Student: What surface of the target does this binder cover?

Tutor: A mostly helical face of D-alanyl carrier protein from Bacillaceae, where a hydrophobic patch lies beside several acidic side chains. The binder is a nanobody. All structures and binding effects here are computed rather than measured, and they could be mistaken.

Student: I have the target as: MEKQDIINLLAEICQDDVVKEDPNIDLFETGLLDSFGTINFLVEVDERFGINIPITEFNREEWNTPNNIAEKLAEHQ

And the starting nanobody as: QVQLQESGGGLVQPGGSLRLSCAASGRIPSNYFMSWFRQAPGKEREFVAVAVRVFGIKFYADSVQGRFTVSRDDAKNTVYLQMNSLKPEDTAVYYCAINRYVGRVGSAEYWGQGTQVTVSA

Predicted starting complex, target first:
């Protein structure tokens, strides 16, 4: 799992390539990621990369940018 | 290949109840969802409800929250929609879909034929 794979997935889920252009954008404050997007992302992460993240671990304070999300997922490998 | 069969639609008075069923033939990939959508005359198809199996959570459109309950029977590969306190604005064709992303009509890969729900005095 590469960081770019996570950023590409987030851009797909958020339906906005700004995620690729600014990987430090706050996904929740901007409205790019909501509850549906969170579920879609976590399900795809498990399917594509085999990383299972409990929904209770995913929070908007720590998992708020593409870079932070990629770092958190790398810790679960 | 998956086929979807909805049932349970009908004519009901305001305040009444209906229970819809959707049975799927075949296997659904784990990253796909079985969701309920609806389309009222002259309107776009809209999300209604989904039960997310892997997390045990359910989502509803704001317009049906508290009145509709979605559930699954995984052994029968079937999803249900219990509709209570029905209103005339709930009148629509209700569709079951297999979709890749929650809430997205455009991510639906398979659709059922739909079942008509009519709420009228």
């Amino acid at each position: 799992m590469e960081k770019q794979d996570i950023i590409n997935l987030l851009a797909e889920i958020c339906q906005d390539d700004v995620v690729k252009e600014d990987p430090n954008i706050d996904l929740f404050e901007t409205g790019l990621l909501d509850s549906f997007g969170t579920i879609n992302f976590l399900v795809e992460v498990d399917e594509r990369f085999g990383i299972n993240i409990p929904i209770t671990e995913f929070n908007r304070e720590e998992w708020n940018t593409p870079n932070n999300i990629a770092e958190k997922l790398a810790e679960h490998q | 290949q998956v086929q979807l069969q909805e049932s349970g639609g009908g004519l009901v008075q305001p305040g009444g109840s209906l229970r819809l069923s959707c049975a799927a033939s075949g296997r659904i990939p784990s990253n796909y969802f079985m969701s309920w959508f609806r389309q009222a005359p002259g309107k776009e198809r809209e999300f209604v409800a989904v039960a997310v199996r892997v997390f045990g959570i359910k989502f509803y459109a704001d317009s049906v929250q508290g009145r509709f309950t979605v559930s699954r029977d995984d052994a029968k590969n079937t999803v249900y929609l219990q509709m209570n306190s029905l209103k005339p604005e709930d009148t629509a064709v209700y569709y079951c879909a297999i979709n890749r992303y929650v809430g997205r009509v455009g991510s639906a890969e398979y659709w059922g034929q739909g079942t008509q729900v009519t709420v009228s005095a």

Numbering is sequential along each chain, with no antibody scheme. How do they meet?

Tutor: The binder's F33, F47, V52, F55, I57, F59 and V102 cover the target's F36, I39, L42, V43 and I55. The binder's S30, N31, R100 and Y101 engage the target's acidic E47, E44 and E12, while binder R104 reaches target I13 and Q15.

Student: I'm thinking about G103E in the binder's CDR3. Is it worth it?

Tutor: Probably not; binding is predicted to fall. The glycine only grazes the target's F36, while glutamate rests against it. That extra contact doesn't explain a loss, but placing a charge beside a hydrophobic ring may be costly.

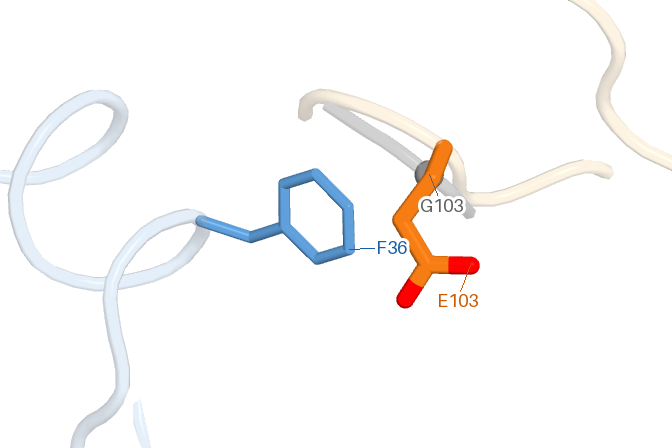
G103E beside the target's F36, with the old side chain in gray, the new one in orange and target residues in blue. Only one of the repeated predictions is pictured each time, with dashes for its possible hydrogen bonds; some don't hold up in repeat predictions, and the text doesn't count them.

Student: Is the S30P+F59Y+Y101W+R104Y variant, spanning all three CDRs, a stronger binder?

Tutor: No, it's predicted to be weaker. The binder loses hydrogen bonds from S30 to target E47, N31 to E44, Y101 to E12 and R104 to the I13 backbone. Its position 59 also leaves target F36. No single mutation can take the blame.

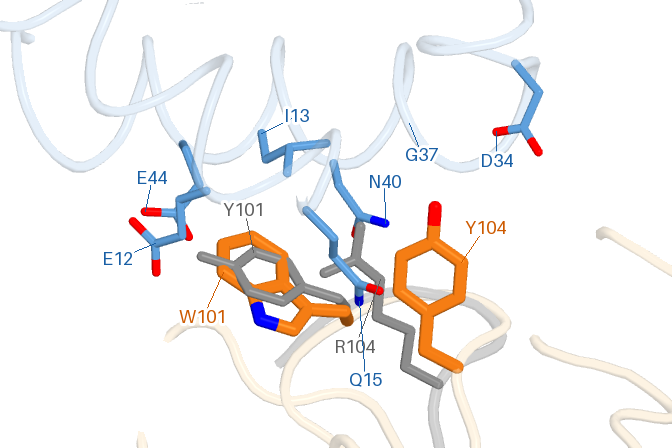
Y101W and R104Y with the target's E12, I13, Q15, N40 and E44.

Student: Give me a call on F55G+Y101F+V102L+V105E: keep, cut or indifferent?

Tutor: Cut; predicted binding worsens. Glycine in CDR2 gives up the target's I39, L42 and I55. In CDR3, F101 lacks the hydroxyl that bonded to target E12, and loses I13, N40 and E44 too. Either loss could matter. Binder L102 keeps its backbone bond to target N40, and E105 makes no lasting contact.

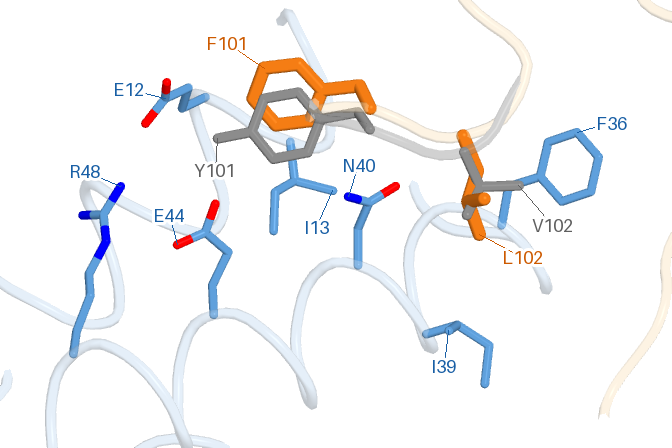
Y101F and V102L with the target's E12, I13, F36, I39, N40 and E44.

Student: What's your best estimate for R104H in CDR3: does it strengthen, weaken or preserve binding?

Tutor: It weakens it greatly, by this estimate. Arginine hydrogen-bonds to the backbone of target I13 and lies along Q15. Histidine merely brushes Q15 and N40, perhaps because it is too short to make that bond.

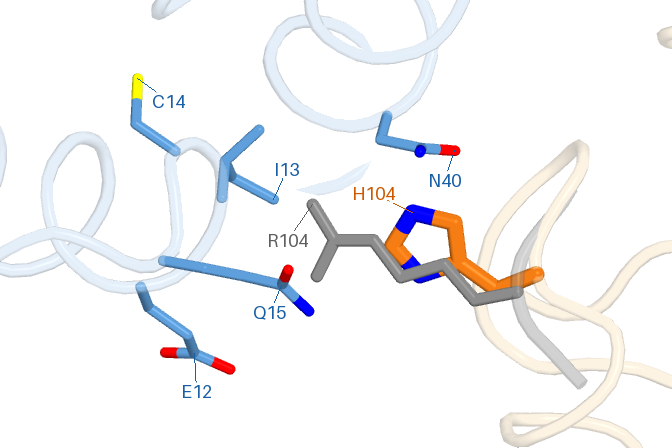
R104H with the target's I13, Q15 and N40.

Student: Imagine a binder differing only by F55M in CDR2. How would its affinity compare?

Tutor: Lower, in the prediction. Methionine keeps the target's I39, L42 and I55 and adds V43, though binder F33 slips off target I39 and binder Y101 off E44. The local contacts don't explain the drop; a flexible side chain may cost more to hold still.

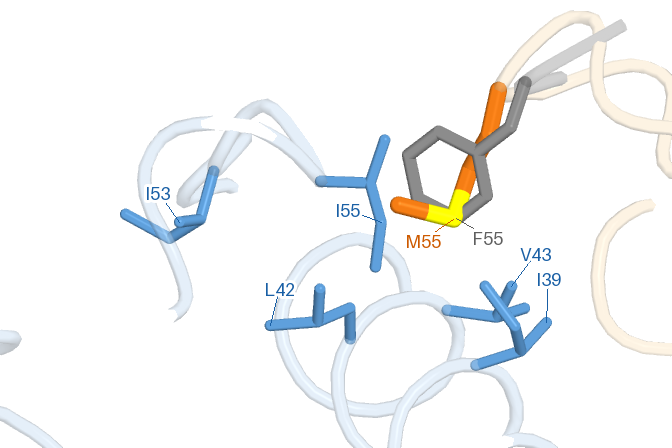
F55M with the target's I39, L42, V43 and I55.

Student: Would G103I be worth making?

Tutor: Probably not; binding is predicted to fall sharply. Where glycine skims target F36, isoleucine leaves the complex without a reliable modelled arrangement. Since both a charged and a hydrophobic replacement fare poorly, I infer that CDR3 needs glycine's small size or backbone freedom here.

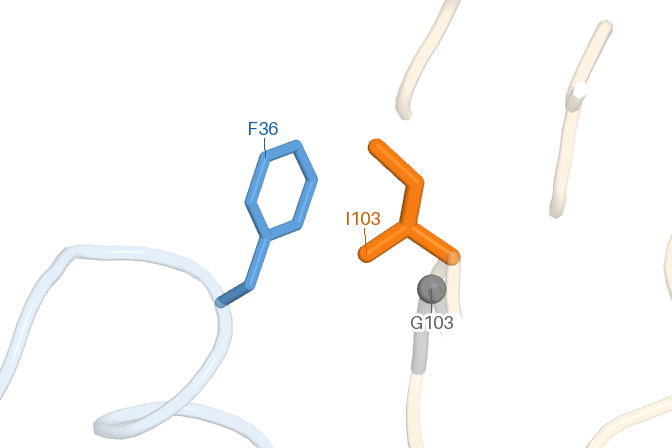
G103I beside the target's F36.

Student: Does F55L make a stronger binder?

Tutor: Yes, it's predicted to be stronger, and it becomes the current lead. Leucine holds the target's I39 and L42 and trades I55 for V43. The binder loses the same F33 and Y101 contacts as with methionine, but its V54 now meets target D46 and its V102 meets I39. Compact leucine may let those neighbors settle closer.

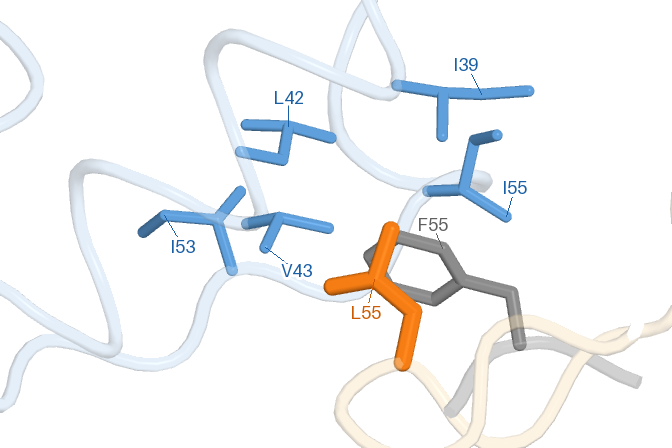
F55L with the target's I39, L42, V43 and I55.

Student: Keep, cut or indifferent on F33I+V52Q+G103R+R104G?

Tutor: Cut; predicted binding is far worse than the current lead's. These mutations replace the binder's contacts with target V43, I39, F36, I13 and Q15 across all three CDRs. No trustworthy arrangement emerges, so I can't describe new contacts or separate the causes.

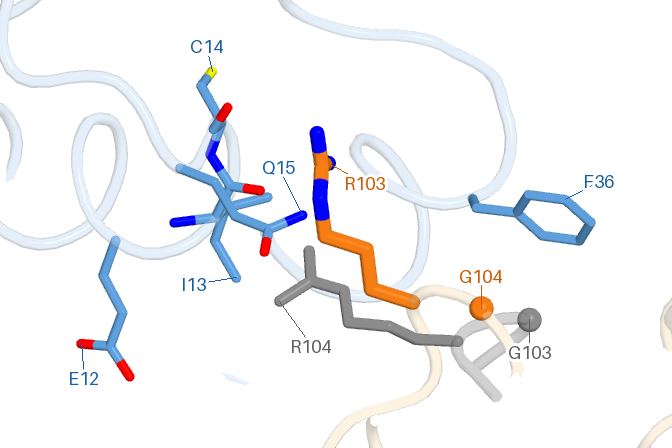
G103R and R104G, laid onto the earlier design's pose, with the target's I13, Q15 and F36.

Student: Would you estimate that V102I in CDR3 strengthens, weakens or preserves binding?

Tutor: It weakens it considerably, by this estimate. Isoleucine keeps the target's F36 and I39 and the backbone bond to N40, and also presses against N40. Yet binder V54 loses target D46, and binder L55 loses L42. Its shape may shift the binder enough to loosen CDR2.

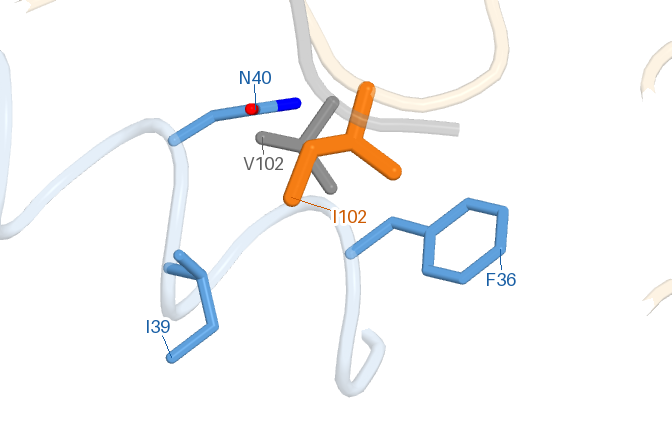
V102I with the target's F36, I39 and N40.

Student: Picture the current lead with V54L+L55Y+K58R+G106E. How does its affinity compare?

Tutor: Higher, as modelled, so this becomes the current lead. Binder Y55 covers the target's I39, L42 and I55 and hydrogen-bonds to the I53 backbone, combining a hydrophobic ring with a polar tip. Binder L54 spans target V43 and D46, R58 stays clear of the target, and E106 grazes Q15. Binder S30 also bonds to target E47 again. The tyrosine is a plausible contributor, but the gain belongs to the set.

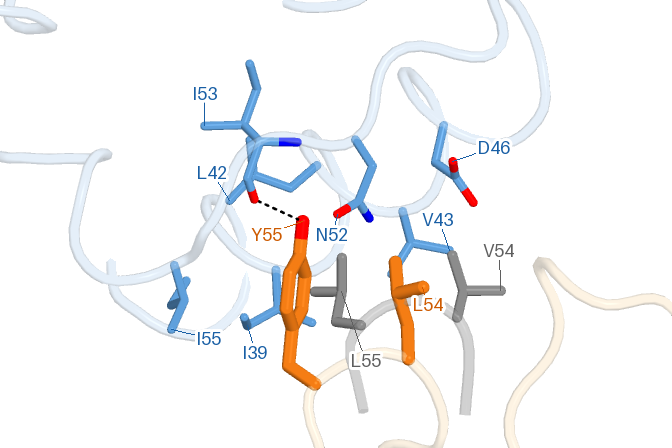
L55Y and V54L with the target's I39, L42, V43, D46, I53 and I55.

Student: Is N31S+Y55Q+Y101T+V102L worth a try?

Tutor: Probably not; a large fall in binding is predicted. Binder Q55 hydrogen-bonds to the target's N52 and the backbone of I53 and I55, but abandons I39 and L42. The shorter binder residues S31 and T101 lose their bonds to target E44 and E12, while L102 keeps its bond to N40. The new polar contacts apparently don't make up for the combined losses.

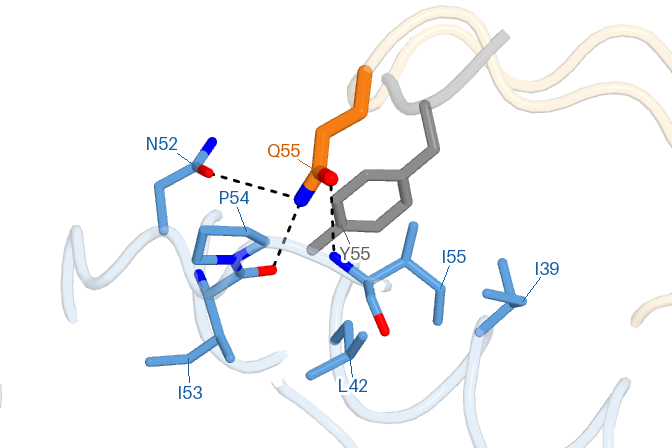
Y55Q with the target's I39, L42, N52, I53, P54 and I55.

Student: Is the Y55P variant a stronger binder?

Tutor: No, it's predicted to be much weaker. Proline keeps none of tyrosine's contacts, and neighboring binder L54 loses target V43 and D46. Besides removing the aromatic ring, proline constrains the backbone, which may reshape CDR2.

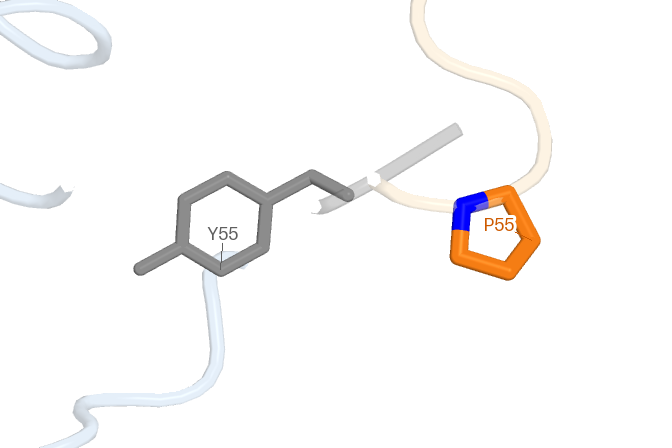
Y55P, with the old binder laid onto the new pose and no target residue near enough to draw.

Student: What's your call on E106N in CDR3?

Tutor: Indifferent; predicted binding is flat, so E106 stays. Glutamate only skims target Q15, and asparagine makes no lasting contact. This position seems to contribute little directly.

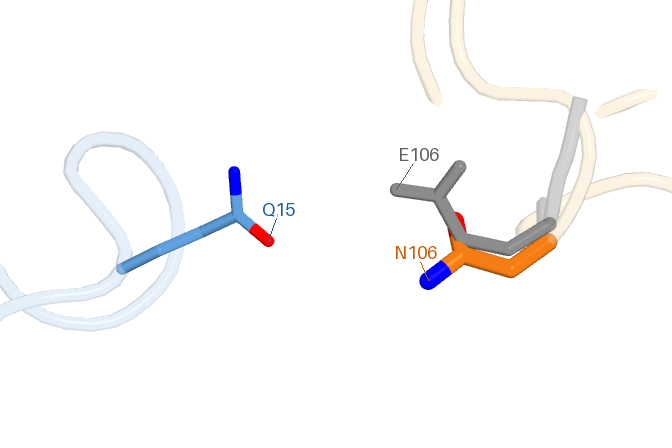
E106N with the target's Q15.

Student: And your estimate for L54I in CDR2: strengthened, weakened or preserved?

Tutor: Preserved, by this estimate, and the current lead keeps leucine. Leucine rests on the target's V43 and D46, whereas isoleucine only brushes them and N52. Binder Y101 picks up target E44. A close fit at binder position 54 appears dispensable.

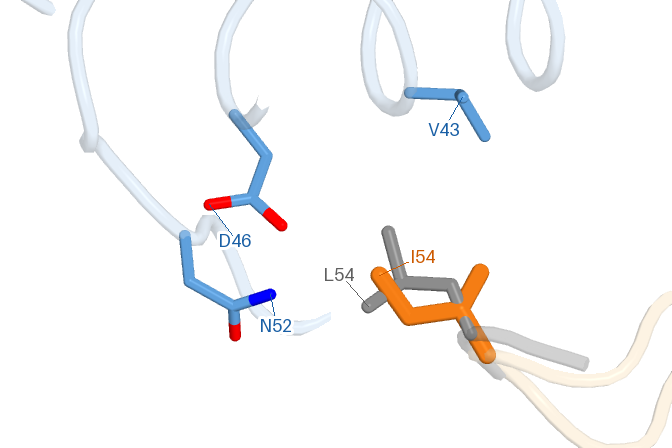
L54I with the target's V43, D46 and N52.

Student: Suppose the only change is F33I in CDR1. How would affinity compare?

Tutor: Much lower, in the prediction. Phenylalanine reaches target V43, but isoleucine has no stable hold on the target. Binder Y55 also loses target I39, and binder F59 loses S35. The ring may support the surrounding interface in a way that a smaller hydrophobic side chain cannot.

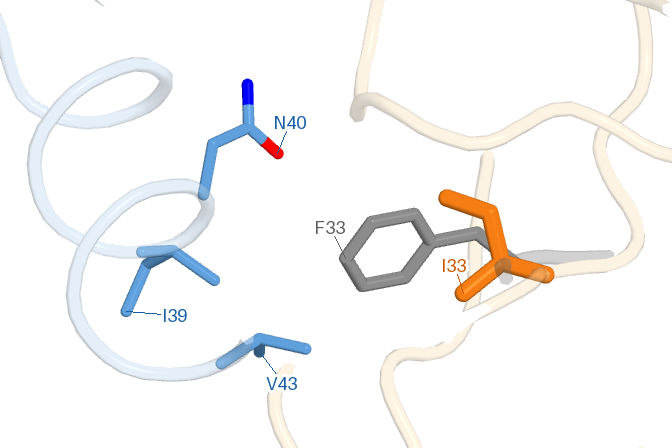
F33I with the target's I39, N40 and V43.

Student: I'm considering I57V+V102L+R104N+V105R. Worth it?

Tutor: Not for binding; no real change is expected, so the current lead stands. Binder V57 trades target I55 for I39, L102 adds I39, and R105 makes no lasting contact. Binder N104 loses the bond to the target's I13 backbone, but binder R100 gains a salt bridge to E12 and a backbone bond to N40. These may offset each other, so R104 can be replaced in some combinations.

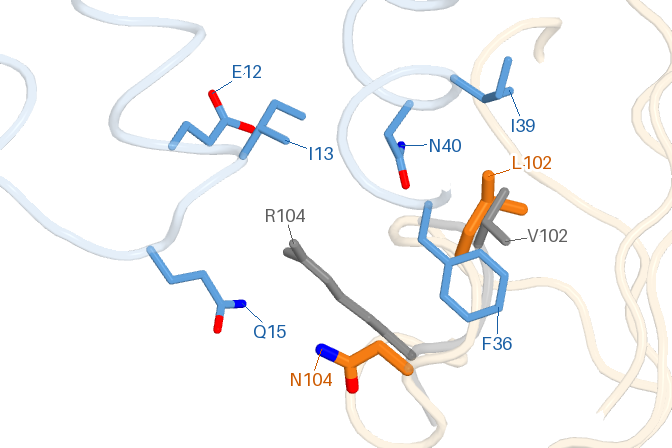
V102L and R104N with the target's I13, Q15, F36, I39 and N40.

Student: Does V52T in CDR2 bind more strongly?

Tutor: Yes, stronger by prediction, and it becomes the current lead. Valine sits against target I39, while the similarly shaped but more polar threonine touches it only lightly. Binder Y101 gains target E44 and loses I13. These contacts don't readily explain the improvement.

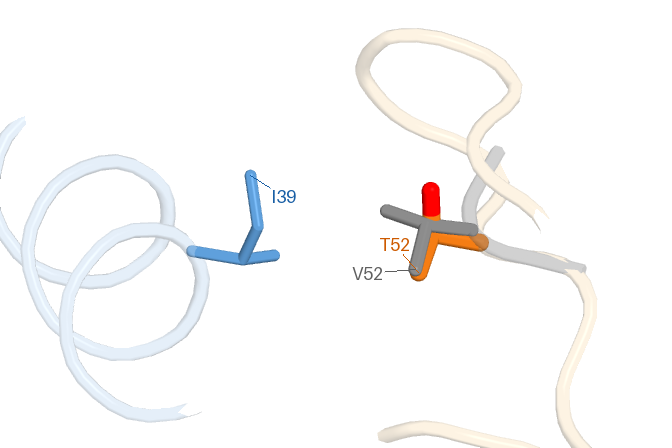
V52T beside the target's I39.

Student: Keep, cut or indifferent on Y32R in CDR1?

Tutor: Indifferent; predicted binding is level, so tyrosine stays. Neither side chain engages the target consistently, though binder Y101 regains target I13. A positive charge here apparently finds no partner among the target's acids.

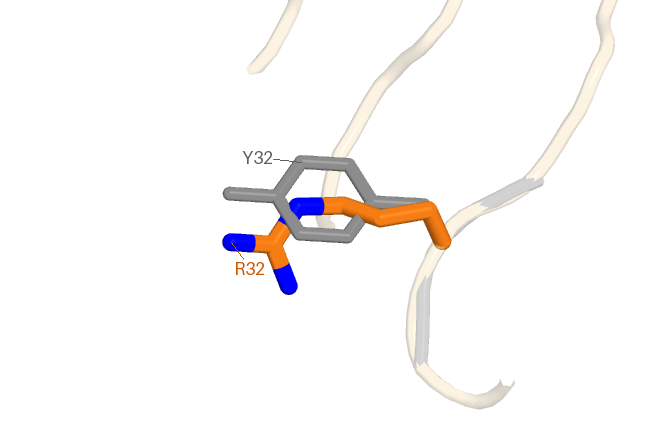
Y32R, with no target residue near enough to draw.

Student: Which design is best overall?

Tutor: The one carrying V52T+V54L+F55Y+K58R+G106E relative to the start. It is predicted to bind far better, with a confidently modelled interface.

Its sequence is: QVQLQESGGGLVQPGGSLRLSCAASGRIPSNYFMSWFRQAPGKEREFVAVATRLYGIRFYADSVQGRFTVSRDDAKNTVYLQMNSLKPEDTAVYYCAINRYVGRVESAEYWGQGTQVTVSA

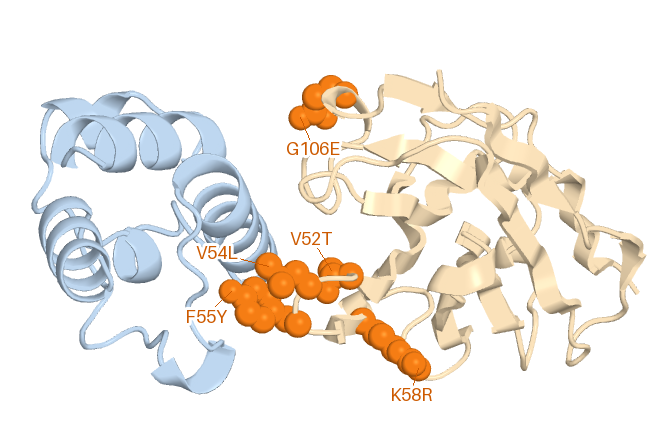
The final complex, with the target in pale blue, the binder in pale orange and side chains that differ from the start as orange spheres.

Student: So what does this target want from a binder?

Tutor: The predictions favor hydrophobic cover over the target's F36, I39, L42 and V43. On the binder, that means an aromatic F33, supported by F47, I57, F59 and V102, and leucine or tyrosine at 55, where tyrosine can also bond to the target's I53 backbone. They prefer threonine to valine at binder position 52, and glycine at 103.

Around that patch, they favor keeping the polar partners: binder S30 for target E47, N31 and R100 for E44, Y101 for E12, and R104 for the I13 backbone, though most of these are never changed alone. Binder positions 32, 54 and 106 tolerate the swaps tried.

They argue against isoleucine at binder positions 33 or 102, proline or methionine at 55, histidine at 104, and larger residues at 103. Extra contact at one position is no promise of better predicted binding, especially when other contacts loosen.